Client: My target is a MIP18 family-like domain-containing protein from Pseudomonadota: MSDASPGDPAAPADSAVAAIDPDLLAALAEVLDPELGISIVDLGLVYRAEWTPEGIAVDMTTTAPTCPFGERMATQAKDALRRRFAETPRVHVRLLWDPPWSPERMTEAGRAALGWEPGAPLSDLLH

The starting binder is this nanobody: EVQLVESGGGLVQPGGSLTLSCAASGFTLEFSFMAWYRQAPGKKRELVAGIFSEDVPMYMDSVKGRFTISRDNAKNSVYLQMNSLRAEDTAVYYCATLRRGQSLGSPVVEFLWGQGTLVTVSS

This is the structural model for those sequences.
């Protein structure tokens, strides 16, 4: 279990800016959700990935809070980052469920892997 | 021994309703992605609705508000409630899940499909 700090949820509104470094995201792309066989990047499970004074910080989620594979994916994410960035003193990966994941976070490639039409929006709760 | 069996298809008039059922055997579907796909004649199979673990649903746009996917873990079954049916909903409907396949020594996730149930919407 990674270090937990429940007093500071992913904070100031993820609608503003997600701090996602493209090199960190590329390293995370090899980590697959074992239920779906789709990269955690294409499922939209990475909420934050950035360089910090302590090293690398990643916030990620699962498709559901009771997902039995969450800690496995977090460990694989940590390992992937350590392999790519071996000189980094600390890699910290935290699982969060606030905000909850929704299928609308999937990339176009993630939707295509499930057989959705290219460019079609995922369903939402507007009805 | 591992299979999905659909039922509930039939002929219905436009505006009508049907409930499709999908019973799983040989595995527990509780933590699986389950979905309904459909294939109309001459068209490719397309995702209609899916349900992730903890019953997070998703729907294609053309069925939102008309179809509801649900799961009953005690019955190891998934359902598709179809309301306000239209002629363009006519298709063979397939229940599907993703499972790890080991047939080539790779931990590849692959689809498991049911045999399909025909829904015809015709006046």
């Amino acid at each position: 279990m990674s270090d937990a700090s429940p007093g500071d949820p992913a904070a100031p509104a993820d609608s503003a800016v997600a701090a996602i470094d493209p090199d960190l995201l590329a390293a995370l792309a090899e980590v697959l959700d074992p239920e779906l066989g789709i990269s955690i990047v294409d499922l939209g499970l990475v909420y934050r990935a950035e360089w910090t004074p302590e090293g690398i910080a990643v916030d990620m989620t699962t498709t559901a809070p009771t997902c039995p594979f969450g800690e496995r994916m977090a460990t694989q994410a940590k390992d992937a980052l350590r392999r790519r960035f071996a000189e980094t003193p600390r890699v910290h990966v935290r699982l969060l469920w606030d905000p909850p994941w929704s299928p609308e976070r999937m990339t176009e490639a993630g939707r295509a892997a499930l057989g959705w039409e290219p460019g079609a929006p995922l369903s939402d709760l507007l009805h | 021994e591992v299979q999905l069996v659909e039922s509930g298809g039939g002929l219905v008039q436009p505006g009508g309703s049907l409930t499709l059922s999908c019973a799983a055997s040989g595995f527990t579907l509780e933590f699986s992605f389950m979905a309904w796909y459909r294939q109309a004649p001459g068209k490719k199979r397309e995702l209609v609705a899916g349900i992730f673990s903890e019953d997070v649903p998703m729907y294609m746009d053309s069925v939102k508000g008309r179809f509801t996917i649900s799961r009953d873990n005690a019955k190891n079954s998934v359902y598709l409630q179809m309301n306000s049916l239209r002629a363009e909903d006519t298709a063979v409907y397939y229940c599907a899940t993703l499972r790890r396949g080991q047939s080539l020594g790779s931990p590849v996730v692959e689809f498991l499909w049911g045999q399909g149930t025909l829904v015809t919407v015709s006046s």

What does the site look like?

Consultant: Numbering runs sequentially along each chain, without an antibody scheme. The target offers a hydrophobic patch of L36, W101, P103, L114 and W116, bordered by acidic E35 and polar T66. The binder meets it with all three CDR loops and framework residues Y37 and L47. Structures and outcomes alike are a model's predictions, with nothing measured in a lab.

Client: The first step is F52->V in CDR2, where F52 rests against target L36, W101 and P103. Does this bind more tightly than the baseline, our best design so far?

Consultant: No, far less tightly, by prediction. No reliable binding pose emerges. Valine is probably too short to fill the ring's space, so F52 stays.

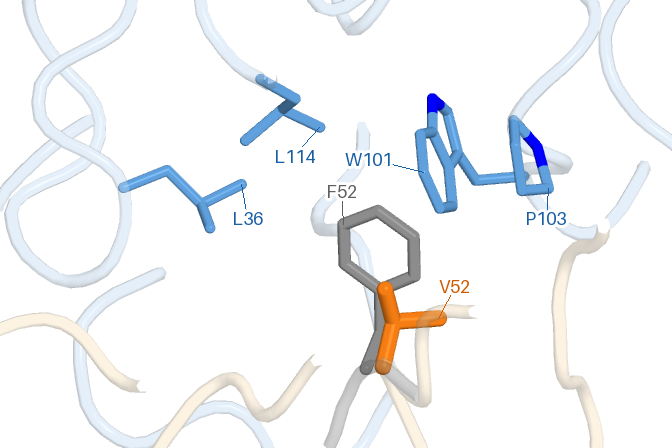
F52->V overlaid on the earlier pose, with the old side chain gray, the new one orange, and target L36, W101, P103 and L114 blue. Only one of the repeated predictions is pictured each time, with dashes for its possible hydrogen bonds; only those that persist from model to model count as bonds in the text.

Client: In CDR3, L98 touches target L36. Is L98->R enhancing, neutral or detrimental for affinity?

Consultant: Enhancing, as modelled, and it becomes the baseline. Arginine still touches target L36 and adds a hydrogen bond to its backbone, which may explain the gain. The pose also shifts, and binder L47 forms a backbone hydrogen bond with target G115.

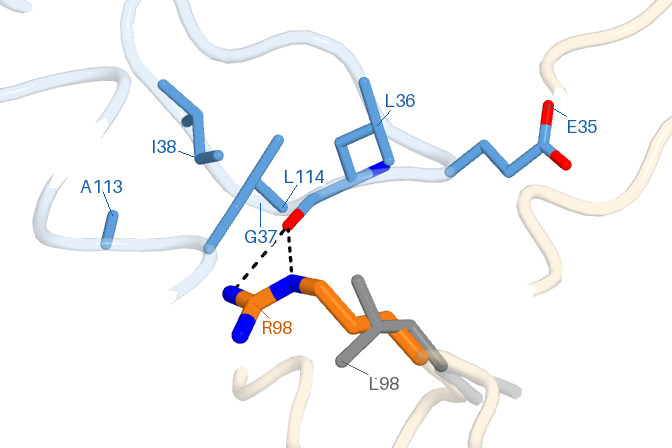
L98->R beside target L36, G37, I38 and L114.

Client: P107 in CDR3 has no lasting contact with the target. Should P107->G bind worse than the baseline?

Consultant: Yes, it is expected to bind worse, so proline stays. Glycine makes no lasting contact either. Elsewhere some packing is gained, but binder L47 loses its bond to target G115. Proline may help by stiffening the loop.

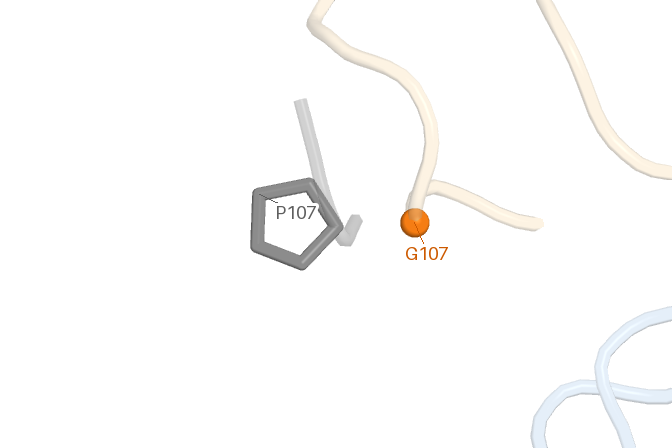
P107->G, with no target residue close enough to draw.

Client: Binder M58 in CDR2 lies against target P103, L114 and W116, while binder R98 bonds to target L36. Could M58->G with R98->H give a tighter hold?

Consultant: No, the predicted hold is far looser, and the pair is dropped. The binder has no dependable placement. Glycine removes a packing side chain and histidine lacks arginine's reach, so either could be responsible.

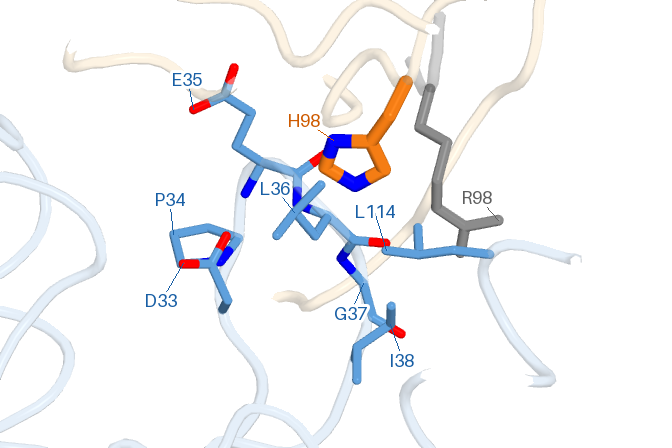
R98->H overlaid on the earlier pose, near target E35, L36 and G37.

Client: Binder F31 in CDR1 grazes target E35 and T66, and binder M58 has those same three partners. Would F31->H with M58->Y disrupt binding?

Consultant: Yes, predicted binding is severely disrupted, so the baseline stands. There is no trustworthy pose to inspect. Tyrosine may fit poorly where flexible methionine sits, but its effect cannot be separated from the histidine's.

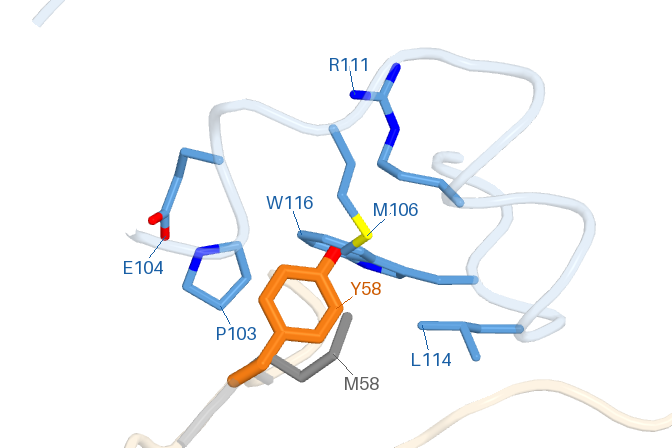
M58->Y overlaid on the earlier pose, near target P103, L114 and W116.

Client: Binder S32 brushes target E35, binder E54 touches target A64 and hydrogen-bonds to T66, and binder R98 bonds to target L36. How would you characterise S32->K, E54->G and R98->L together?

Consultant: Favourable: computed binding improves, and all three enter the baseline. K32 only brushes target E35, G54 hardly reaches target A64, and L98 touches target L36 without the hydrogen bond. Binder F52 gains contact with target L114. Adding a positive charge and removing a negative one near target E35 may help, though no change is isolated. This does not show that leucine beats arginine at 98.

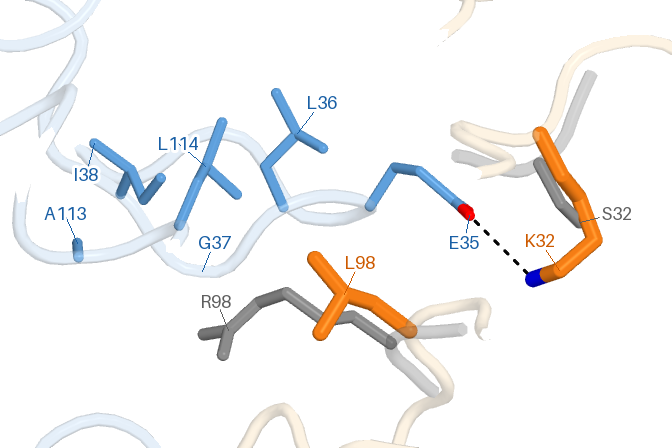
R98->L and S32->K near target E35, L36 and L114.

Client: V56 in CDR2 sits against target P103. Does V56->I bind more tightly?

Consultant: No, about as tightly in the model, so valine stays. Isoleucine also reaches target W101, but the extra contact apparently adds little.

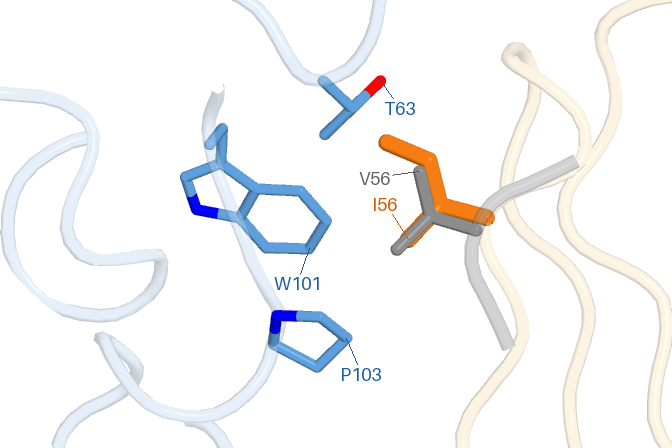
V56->I beside target T63, W101 and P103.

Client: Binder F52 now contacts target L36, W101, P103 and L114. How do you classify F52->L?

Consultant: Strongly detrimental to predicted affinity, and it is not kept. Leucine touches target L36, T63 and W101 but misses P103 and L114, and binder L47 loses its bond to target G115. Together with the valine result, this suggests that the pocket needs a broad, flat ring as well as hydrophobicity.

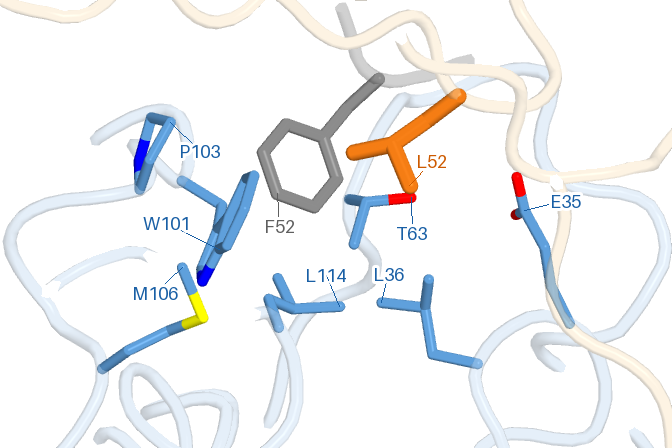
F52->L among target L36, T63, W101, P103 and L114.

Client: The next step combines F33->W, F52->L and P107->G. F33 in CDR1 lies on target L36 and L114, F52 fills its pocket, and P107 has no regular partner. Should this bind worse?

Consultant: Yes, far worse by prediction, so none is kept. W33 retains both partners, but L52 reaches only target T63 and W101. The changes at 52 and 107 each hurt alone, so this says little about tryptophan except that it does not rescue them.

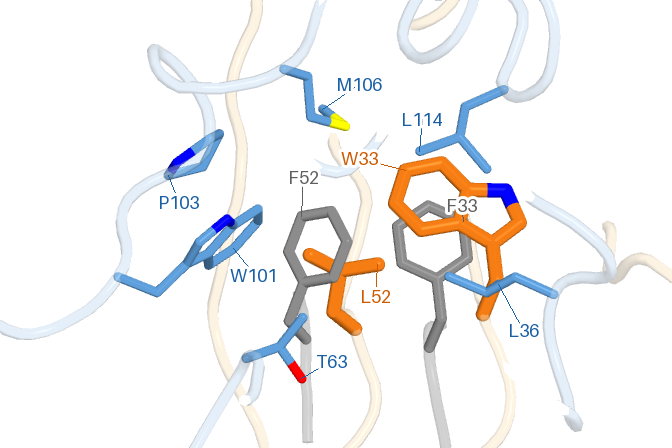
F52->L and F33->W near target L36, W101 and L114.

Client: Could F52->L with L98->R tighten the hold? In the baseline, both original residues touch target L36, and F52 also meets target W101, P103 and L114.

Consultant: No, the modelled hold is much looser, and the baseline stays. R98 hydrogen-bonds to the backbones of target L36 and A113 and touches I38, but L52 again misses target P103 and L114. The added bonds seem unable to make up for the ring.

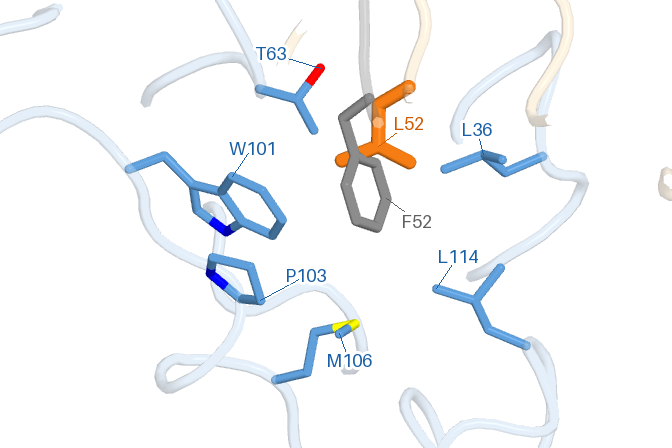
F52->L beside target L36, T63, W101 and P103.

Client: Binder F33 covers target L36 and L114. In CDR3, R100 has no stable contact and V109 rests on target L36 and G37. Would F33->M, R100->W and V109->F disrupt binding?

Consultant: Yes, severely, according to the prediction, and they are discarded. Losing the ring at 33 is a plausible cause, but with three changes and no credible pose, the blame remains open.

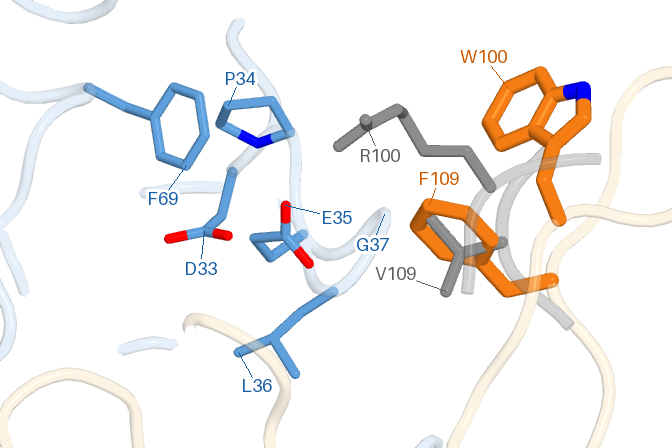
V109->F and R100->W near target P34, L36, G37 and F69.

Client: Binder K32 skims target E35, and binder P57 skims target P103. What is the effect of K32->H with P57->I?

Consultant: Neutral: expected binding is about the same, so the baseline stands. Both replacements touch the same partners just as lightly, suggesting that these side chains bear little load here.

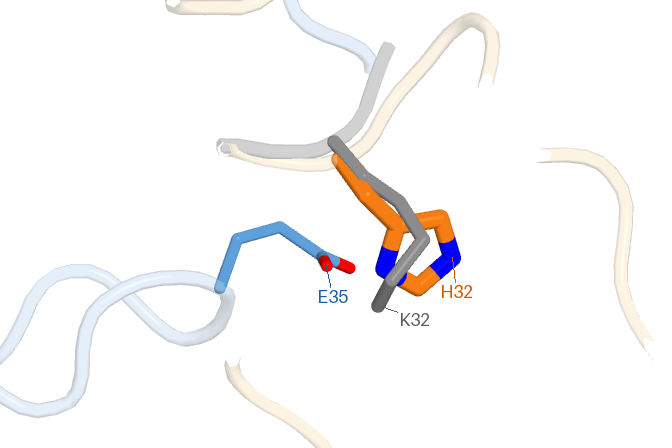
K32->H beside target E35.

Client: Does K32->Y with V109->T bind more tightly? K32 is at the edge of target E35, and V109 lies on target L36 and G37.

Consultant: No, less tightly, as computed, and neither is kept. Y32 only grazes target E35, while T109 keeps just a slight touch on target L36. The pose shifts, adding contacts elsewhere but separating binder F52 from target L114. A polar hydroxyl may suit the surface at 109 poorly, though tyrosine could contribute.

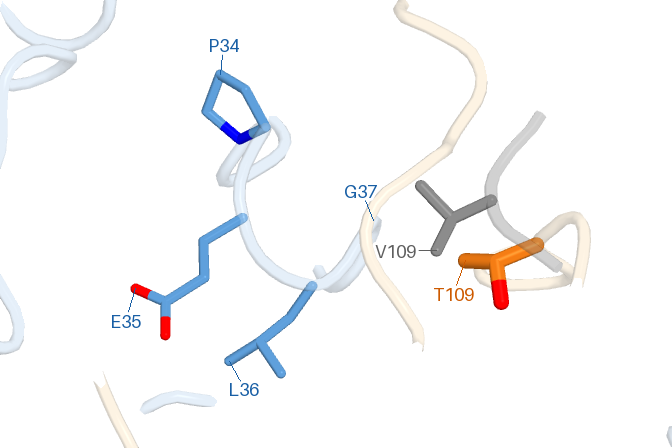
V109->T near target P34, E35, L36 and G37.

Client: How do you classify F33->E alone, replacing the ring that meets target L36 and L114?

Consultant: Strongly detrimental in the prediction, so F33 stays. No convincing pose remains. Burying a negative charge against two leucines, near acidic target E35, is probably costly.

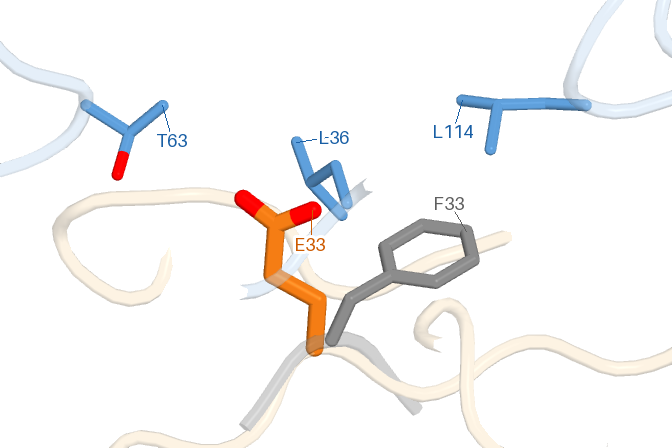
F33->E overlaid on the earlier pose, near target L36, T63 and L114.

Client: Should K32->R with V109->Y bind worse, given K32's light touch on target E35 and V109's packing against target L36 and G37?

Consultant: No, it is expected to bind about the same, and the baseline is retained. R32 makes a backbone hydrogen bond to target E35. Y109 spreads across target P34 through G37 and bonds to the backbone of P34. A ring apparently fits at 109, but more contacts need not mean a better design.

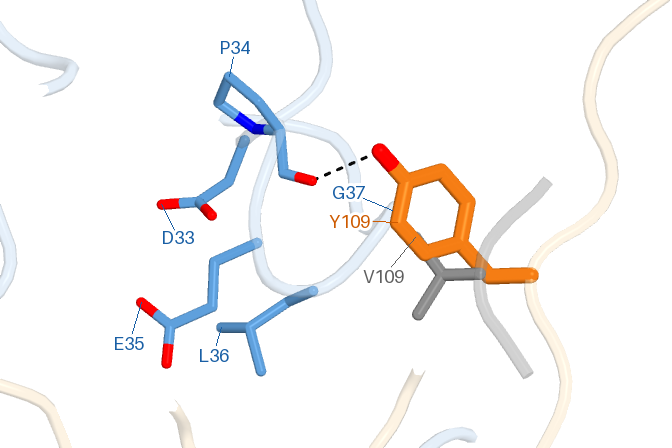
V109->Y beside target P34, E35, L36 and G37.

Client: Binder F31 grazes target T66, binder S53 hydrogen-bonds to target T63, and binder L98 touches target L36. Could F31->Y, S53->R and L98->F give a tighter hold?

Consultant: No, a looser one is predicted, so they are dropped. Y31 brushes target E35, R53 forms a salt bridge with it, and F98 meets target L36 and L114. However, binder F52 loses target L36. The larger side chains may disturb the central packing, though none can be singled out.

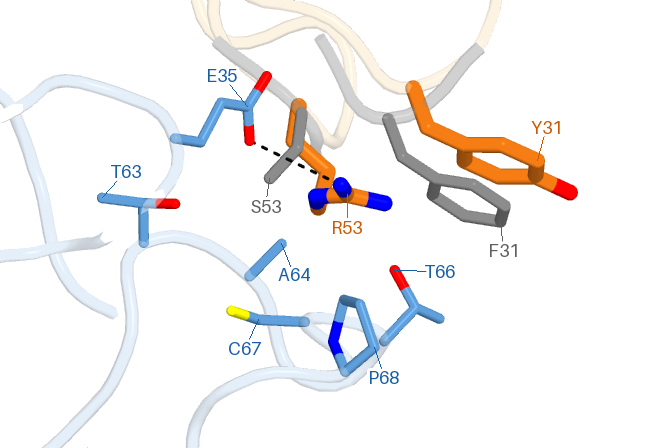
S53->R and F31->Y near target E35, T63, A64 and T66.

Client: Binder M58 rests on target P103 and W116, and binder Y59 just reaches that tryptophan. Would M58->L with Y59->F disrupt binding?

Consultant: No, it enhances predicted binding, and both join the baseline. L58 keeps methionine's partners, F59 makes a backbone hydrogen bond to target W116, and binder F111 gains contact with target L122. The pair may seat this stretch better against the tryptophan, but neither earns the credit alone.

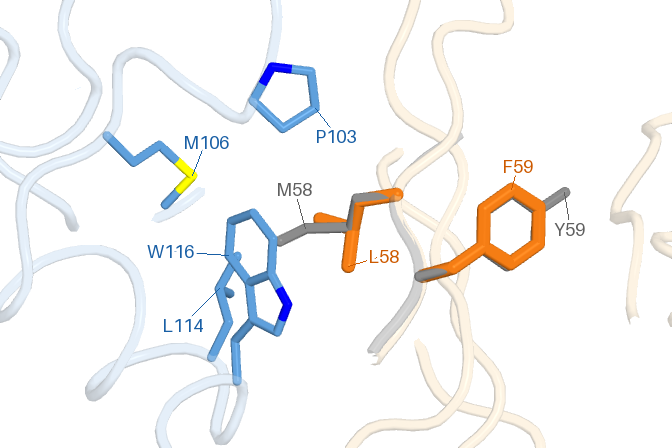
M58->L and Y59->F near target P103, M106, L114 and W116.

Client: Which design is best overall?

Consultant: That last one, carrying S32->K, E54->G, M58->L and Y59->F, with position 98 back at leucine. It is predicted to bind far better than the start, although confidence in its interface is moderate.

Its sequence is: EVQLVESGGGLVQPGGSLTLSCAASGFTLEFKFMAWYRQAPGKKRELVAGIFSGDVPLFMDSVKGRFTISRDNAKNSVYLQMNSLRAEDTAVYYCATLRRGQSLGSPVVEFLWGQGTLVTVSS

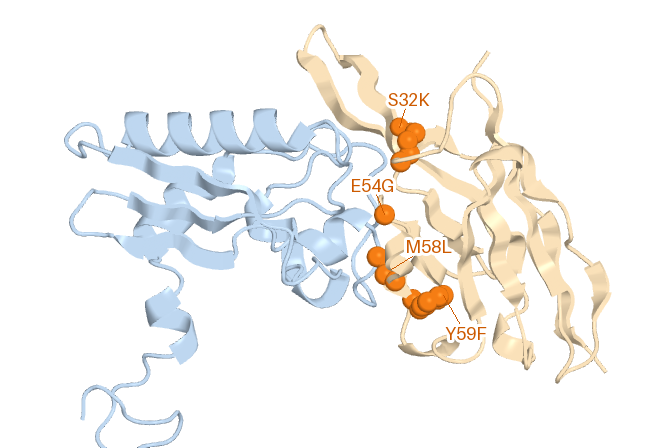
The final complex, with the target pale blue, the binder pale orange, and side chains that differ from the start as orange spheres.

Client: So what does this target want from a binder?

Consultant: The predictions favor phenylalanines at binder positions 33 and 52, both covering target L36 and L114, with F52 also reaching target T63, W101 and P103. Around them, they favor medium-sized hydrophobic side chains: valine or isoleucine at 56 against target W101 and P103, and leucine at 58, paired with F59, against target W116. Leucine or arginine at 98 and valine or tyrosine at 109 can lie against target L36.

Backbone bonds frame that core. In the final model, binder Y37, L47 and F59 bond to target L114, G115 and W116 respectively, and binder V109 and F111 bond to target L126 and D124. Binder K32, introduced alongside G54, forms a salt bridge with target E35, though histidine and arginine appear tolerated at 32 in earlier steps.

The predictions argue against shrinking F52, putting an acid at 33, or swapping P107 for glycine. Less certainly, since these come with other changes, they disfavor glycine or tyrosine at 58 and threonine at 109. They favor keeping the aromatic core seated over adding polar contacts around it.